Designing a minibinder against a hemerythrin domain protein

The target was a hemerythrin domain-containing protein from Azohydromonas caseinilytica, possibly a single domain of it. The site lay almost entirely on helices, and the binder was a 74-residue minibinder facing it with two helices. All structures were computed, and each effect on binding was a prediction drawn from the modelled interface, not a measurement.

Target sequence: MTTAASLCRPLAGIRSTCPGTPQSACPGATAAPREKPETPPQAGDQQKEQTAQRICKLLLMHAQLEEELLYPAARQALGRNDLIEEAKVEHASARDLIKQIQGMDPSEELYDAKVKVLGEYTKHHVQEEENELIPQLQQKGGLDLSALGRQMMTRRQELMQQMGVQEQQSA

Starting binder: MSKKQRERKARLERMVAKGFSDFQSQRGNYSAEASLALVSGGVDAATKAAESYLKKLEEANKKFFKIIEEADAQ

The predicted pose of the binder on its target:
């Protein structure tokens, strides 16, 4: 009896056209080899993931700092304000996108697209605050921006320690 | 309060507002530009963008902190 094992070595999961065994992928009997992990990751992929994680942590810190200190103070100064409510929704959307990115491998098809959307979303958010919210706070007056700024700087350093983020190494 | 004191206070308030605005903008700009650079030019581009914006952020923080100290001394 001559076996055609060399001719009948189809790829796992491609048994649909052959009279297949449902689990002819024998490698499942051995610990599923992590062929990707055994292939050394490209240095760029590991660095890319670390860079994206740092960016995401800084964005989470940015959002938390504004929600804890800036937005409550701005709401007290301006009253109910669409810019503040919109900014909070933008933070929630950004947090959701960050969570998706942090759960992904950089080689996944949509990873780069999600990072790009996060960057564009953040840029738009910053522009709205710079061009609309902060000028309204300046024009309204009455908010002690010196006191608020001191609170935010102190709180920011606490968040950096809690999140393990270094802002910079040089003076 | 004298007219000169009111004028000095108003000037400091404008300086504080400008410093606050720069502090806010550079914090967000750092992350936004690093994200965009990572996608368009990879880790090297993101690193260069981050270094550039970190310097701007540090400058904005230092300026704002100095302005706050001057305002508190008044």
């Amino acid at each position: 009896m001559t076996t055609a094992a060399s001719l009948c070595r189809p790829l796992a999961g491609i048994r649909s056209t052959c009279p297949g065994t449902p689990q002819s992928a024998c490698p499942g009997a051995t610990a599923a080899p992590r062929e990707k992990p055994e292939t050394p990751p490209q240095a760029g992929d590991q660095q890319k993931e670390q860079t994206a994680q740092r960016i995401c942590k800084l964005l989470l810190m940015h959002a938390q700092l504004e929600e804890e200190l800036l937005y409550p103070a701005a709401r007290q100064a301006l009253g109910r304000n669409d810019l503040i409510e919109e900014a909070k929704v933008e933070h929630a959307s950004a947090r959701d996108l960050i969570k998706q990115i942090q759960g992904m491998d950089p080689s996944e098809e949509l990873y780069d697209a999600k990072v790009k959307v996060l960057g564009e979303y953040t840029k738009h958010h910053v522009q709205e605050e710079e061009n609309e919210l902060i000028p309204q706070l300046q024009q309204k007056g009455g908010l002690d921006l010196s006191a608020l700024g001191r609170q935010m700087m102190t709180r920011r350093q606490e968040l950096m320690q809690q999140m393990g983020v270094q802002e910079q190494q040089s003076a | 309060m004298s007219k000169k004191q009111r004028e000095r206070k108003a000037r400091l308030e404008r300086m504080v507002a400008k410093g606050f605005s720069d502090f806010q903008s550079q914090r967000g700009n750092y992350s936004a530009e690093a994200s965009l650079a990572l996608v368009s030019g990879g880790v090297d581009a993101a690193t260069k963008a981050a270094e550039s914006y970190l310097k701007k952020l540090e400058e904005a923080n230092k300026k704002f902190f100095k302005i706050i100290e001057e305002a508190d001394a008044q």

The first step was N61T, in the binder's second helix, where the asparagine only grazed target M153, R156 and E167. With N61T, the binder was predicted to bind more tightly, and it became the current lead. The threonine rested against target M153, its methyl group probably suiting that nonpolar neighbor better than an amide had.

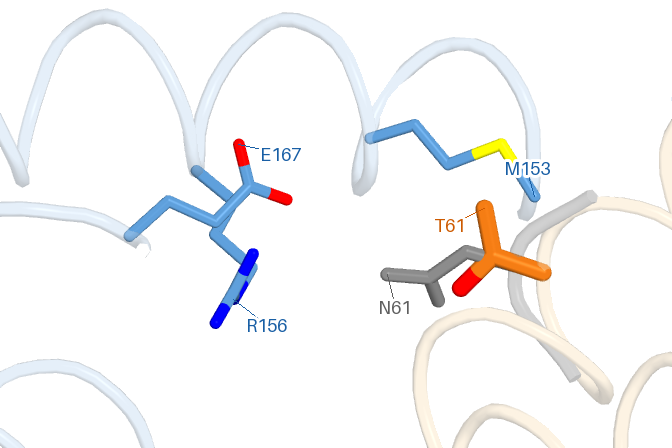
N61T near target M153, R156 and E167, with the old side chain in gray, the new one in orange and target residues in blue. These views use one predicted model apiece and draw its polar contacts as dashes; the description keeps to bonds found in a majority of the models.

Next came Q24S, in the first helix, where the glutamine hydrogen-bonded to target E66 and E129. Predicted binding was looser, and Q24 stayed. Serine only brushed target I134 and was probably too short to reach the glutamates. A new salt bridge from binder R27 to target E66 did not make up the loss.

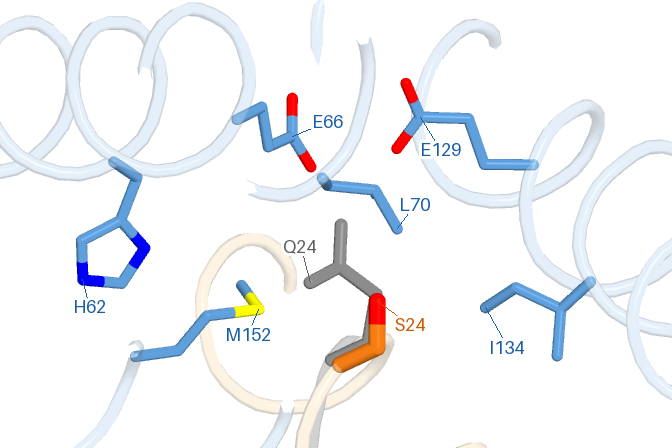
Q24S with target H62, E66, L70, E129, I134 and M152.

A34F replaced a first-helix alanine lying against target I55. Swapping it in gave a much weaker predicted binder, and it was dropped. The model could not place this variant with confidence, which suggested that the spot had no room for an aromatic ring.

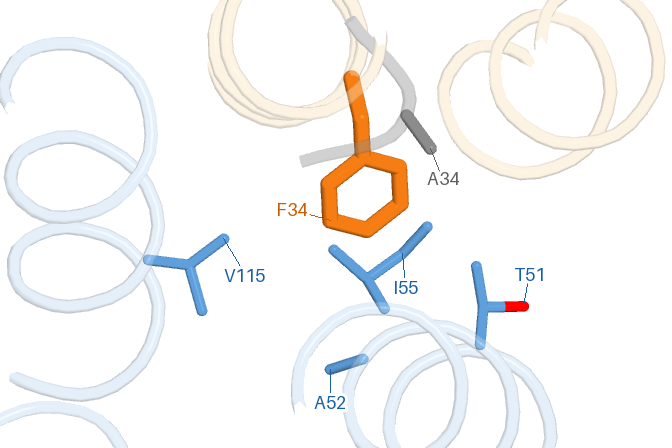
A34F with target T51, A52, I55 and V115.

The next step combined F23Y, S25W, A32Y and V43L. Binder F23 had touched target M153, S25 had grazed V126 and E130, A32 had met T122 and K123, and V43 had met Q47 and K48. With these, the binder was expected to bind far less tightly, and the lead stood. No reliable binding position emerged. All four side chains grew, so crowding was plausible, but none could be singled out.

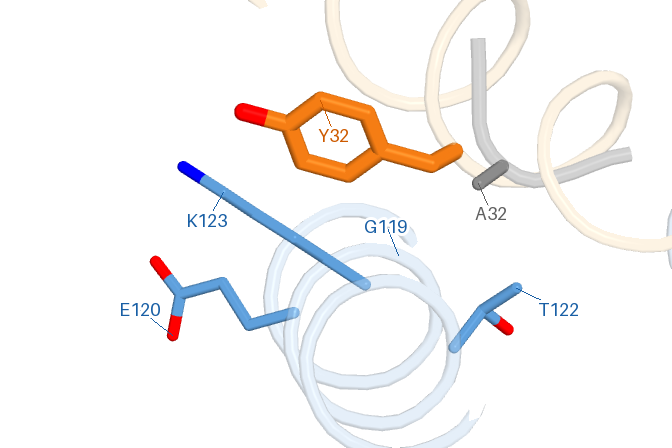
A32Y with target G119, E120, T122 and K123.

Q26D changed a first-helix residue with no persistent target contact. Computed binding was far looser, so Q26 remained. The aspartate had no lasting partner either, leaving the result unexplained by contacts, although aspartate is generally a poor helix former.

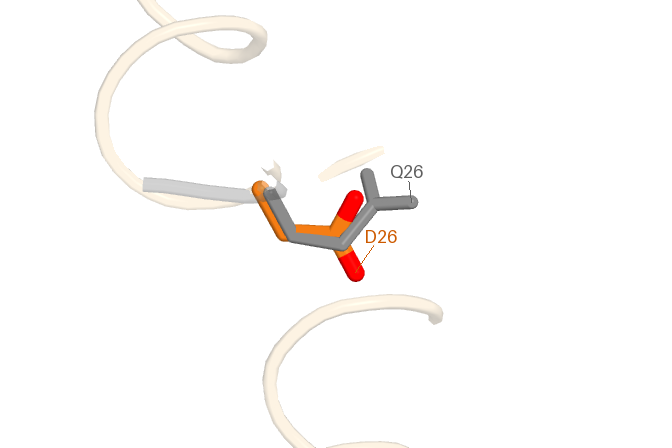
Q26D, with no target residue close enough to be drawn.

E13K, R27Q, L36I and D72E followed together. Binder E13 had no regular partner, R27 hydrogen-bonded to target H62 and touched L65, L36 lay across target K116, G119 and E120, and D72 formed a salt bridge with target R150. The swaps produced a stronger predicted binder, and all four were carried forward. K13 stayed clear of the target, Q27 hydrogen-bonded to target R156, I36 kept G119 and E120, and E72 kept the bridge. Removing a positive charge near target R156 may have helped, but no substitution was tested alone.

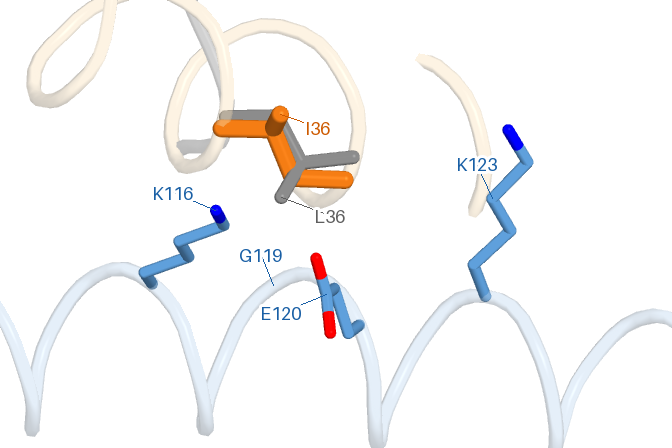
L36I with target K116, G119, E120 and K123.

Then came Q24M, S35V, L38F and E72D. Binder Q24 hydrogen-bonded to target E66, S35 touched I55 and hydrogen-bonded to the V115 backbone, L38 sat against K48, T51 and A52, and E72 paired with R150. With this set, modelled binding was much less tight, and it was discarded. M24 and V35 made nonpolar contacts, F38 also reached target Y111 and V115, and D72 retained the bridge. The added packing may not have repaid the two lost hydrogen bonds, though the cause was not isolated.

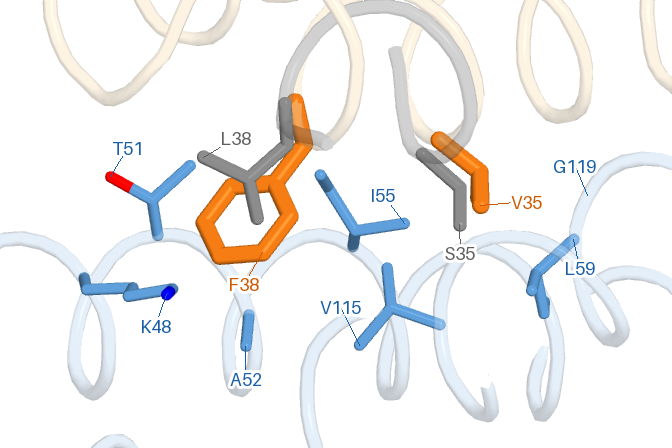
L38F and S35V with target K48, T51, A52, I55, L59, V115 and G119.

Another step made S21A, S35G, L38Q and E72Q. Binder S21 touched target I134, while S35, L38 and E72 held the contacts just described. Predicted binding was far looser, and none was kept. The model gave no trustworthy placement. Losing a hydroxyl at 35, a nonpolar side chain at 38 or a charge at 72 could each have contributed.

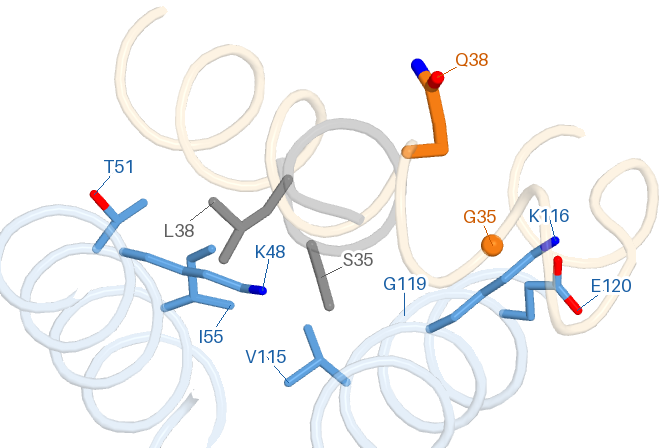
L38Q and S35G, laid onto the earlier design's pose, with target K48, T51, I55, V115, K116, G119 and E120.

S31L altered a first-helix serine that touched target L59. Swapping it in yielded a stronger binder by prediction, which became the current lead. Leucine met both target L58 and L59, probably covering this greasy patch better than a small polar residue could.

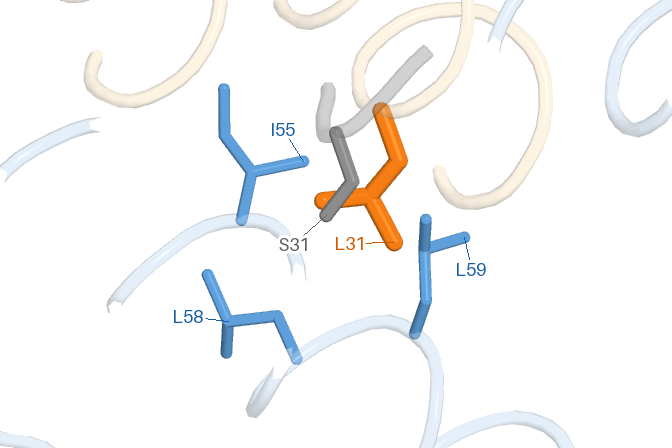
S31L with target I55, L58 and L59.

S35E replaced the binder serine hydrogen-bonded to the backbone of target V115. With S35E, the binder was predicted to hold on far less tightly, and serine stayed. Glutamate touched target I55, L118 and G119 and hydrogen-bonded to T122 and the G119 backbone, but the V115 bond went, as did the salt bridge from binder E33 to target K123. Burying a long, charged side chain was probably costly. The valine and glycine variants had also lacked this hydroxyl, though they carried other changes.

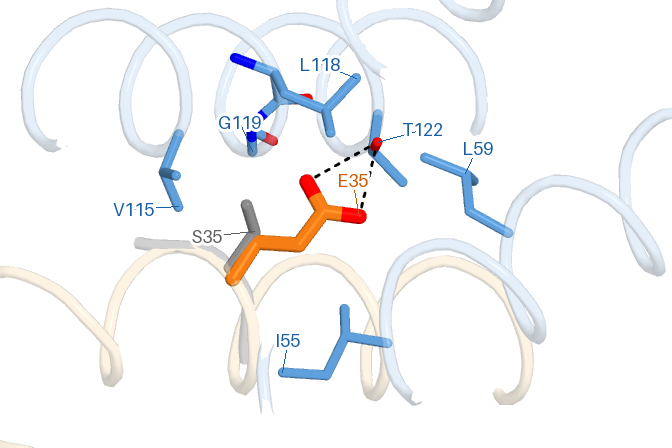
S35E with target I55, L59, V115, L118, G119 and T122.

S21R lengthened a first-helix residue that by now only skimmed target I134 and Q138. Computed binding was about level with the current lead, which was retained. Arginine leaned on both residues, but such contacts at the rim apparently added little.

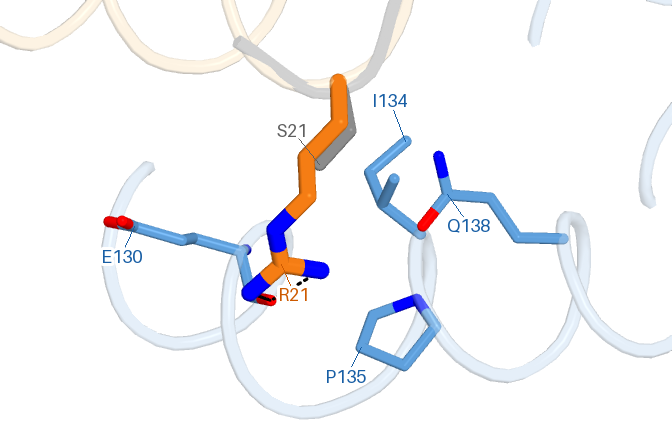
S21R with target E130, I134, P135 and Q138.

F20L, A32V, A34V and L57Y came as a group. Binder F20 nestled among target L70, L145, L148, G149 and M152, A32 met G119, T122 and K123, A34 met I55, and L57 grazed L58 and R156. The result was a much weaker predicted binder, which was set aside. L20 kept only target M152, V32 lost G119, V34 still met I55, and Y57 hydrogen-bonded to R156. Binder S35 and E33 also lost their polar links. An underfilled pocket and crowding by the valines were both plausible but could not be separated.

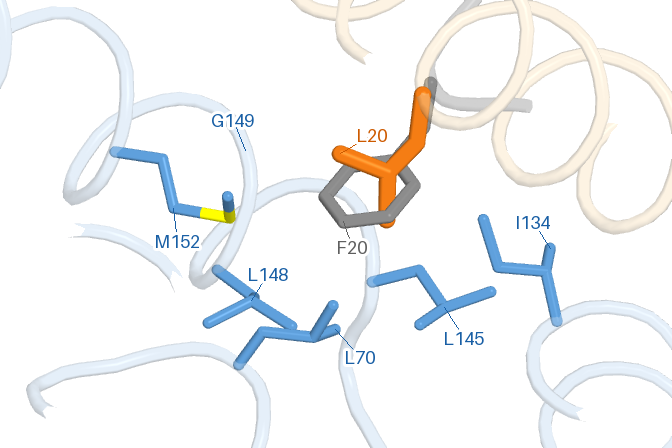
F20L with target L70, I134, L145, L148, G149 and M152.

E58D shortened a second-helix glutamate that sat near the like charge of target E167. With E58D, the binder was expected to bind about as tightly, so the lead was unchanged. Aspartate formed a salt bridge with target R54 and a hydrogen bond to the Q168 backbone, but remained beside E167, which may have offset them.

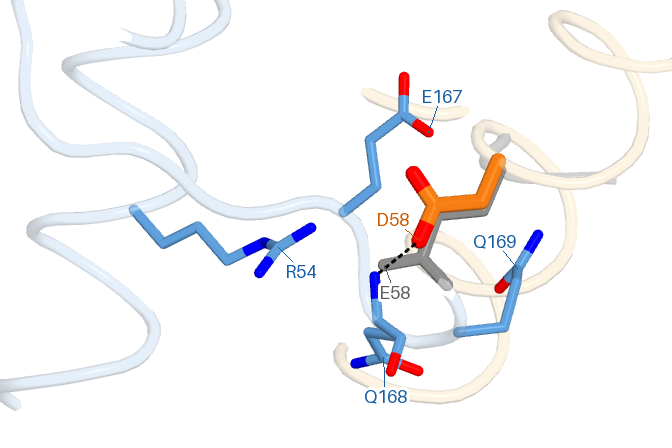
E58D with target R54, E167, Q168 and Q169.

L57I changed a second-helix leucine in faint contact with target L58 and R156. Predicted binding was much the same, and L57 stayed. Isoleucine only grazed target R156, so neither isomer seemed to contribute much.

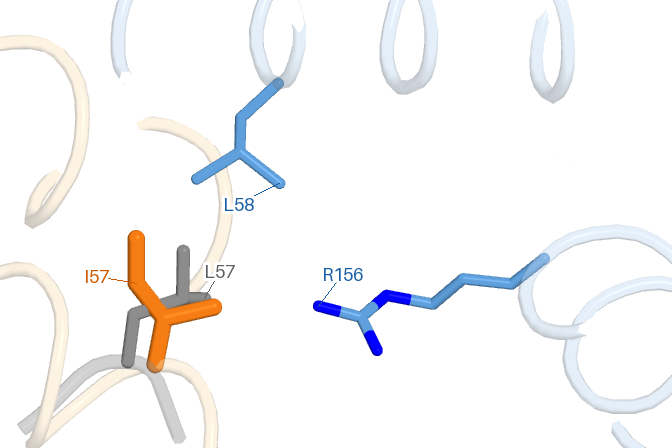
L57I with target L58 and R156.

F20Y, F23Y, E33A and E58D were then combined. Binder F20 filled its pocket, F23 touched target M153, E33 paired with K123, and E58 lay near E167. The swaps left modelled binding close to that of the current lead, and they were not adopted. Y20 kept the pocket contacts except target L70, Y23 added a hydrogen bond to R156, A33 lost the bridge, and D58 stayed near E167 without pairing with R54. Preserving both rings probably preserved the packing, although gains and losses could have cancelled.

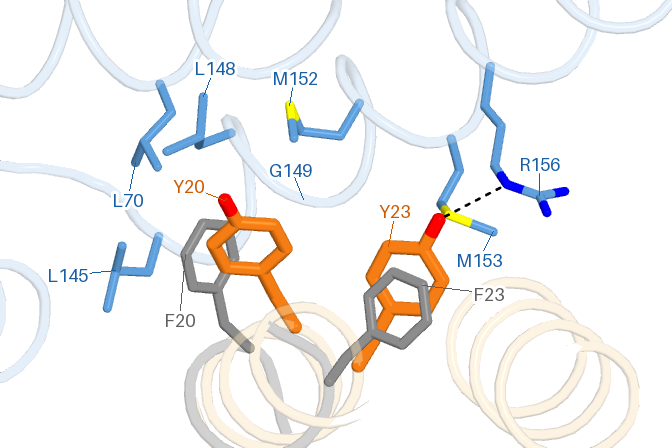
F20Y and F23Y with target L70, L145, L148, G149, M152, M153 and R156.

The best design overall carried E13K, R27Q, S31L, L36I, N61T and D72E. It was predicted to bind far better than the start, with a confidently modelled interface.

Final binder: MSKKQRERKARLKRMVAKGFSDFQSQQGNYLAEASIALVSGGVDAATKAAESYLKKLEEATKKFFKIIEEAEAQ

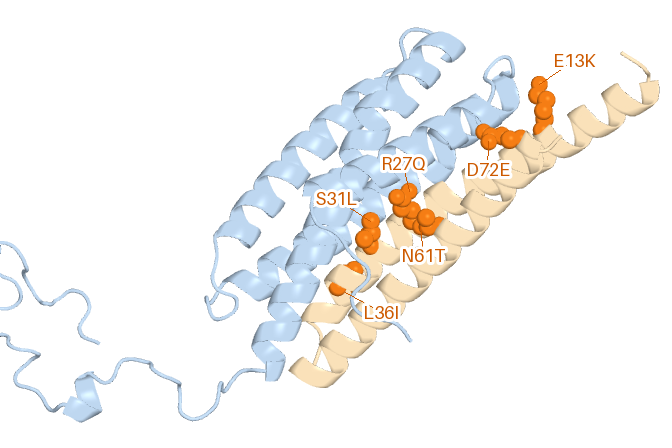
The final complex, with the target in pale blue, the binder in pale orange and side chains that differ from the start as orange spheres.

The predictions favored a binder whose first helix carried most of the interface: an aromatic ring at 20 in the pocket by target L145 and M152, leucine at 31 on target L58 and L59, small residues at 32 and 34, and aliphatic ones at 36, 38 and 39. Binder F23, F64, F65 and I68 covered the surface around target G149 and M153, and threonine was preferred to asparagine at 61. Among polar residues, the predictions favored glutamine at 24 reaching target E66 and serine at 35 bonding to the V115 backbone. Glutamine at 27 and an acid at 72 facing target R150 belonged to the best design but were never tested alone. Binder positions 21, 57 and 58 tolerated their single substitutions. The changes to avoid, by prediction, were a bulky ring at 34, glutamate at 35, a short side chain at 24 and aspartate at 26.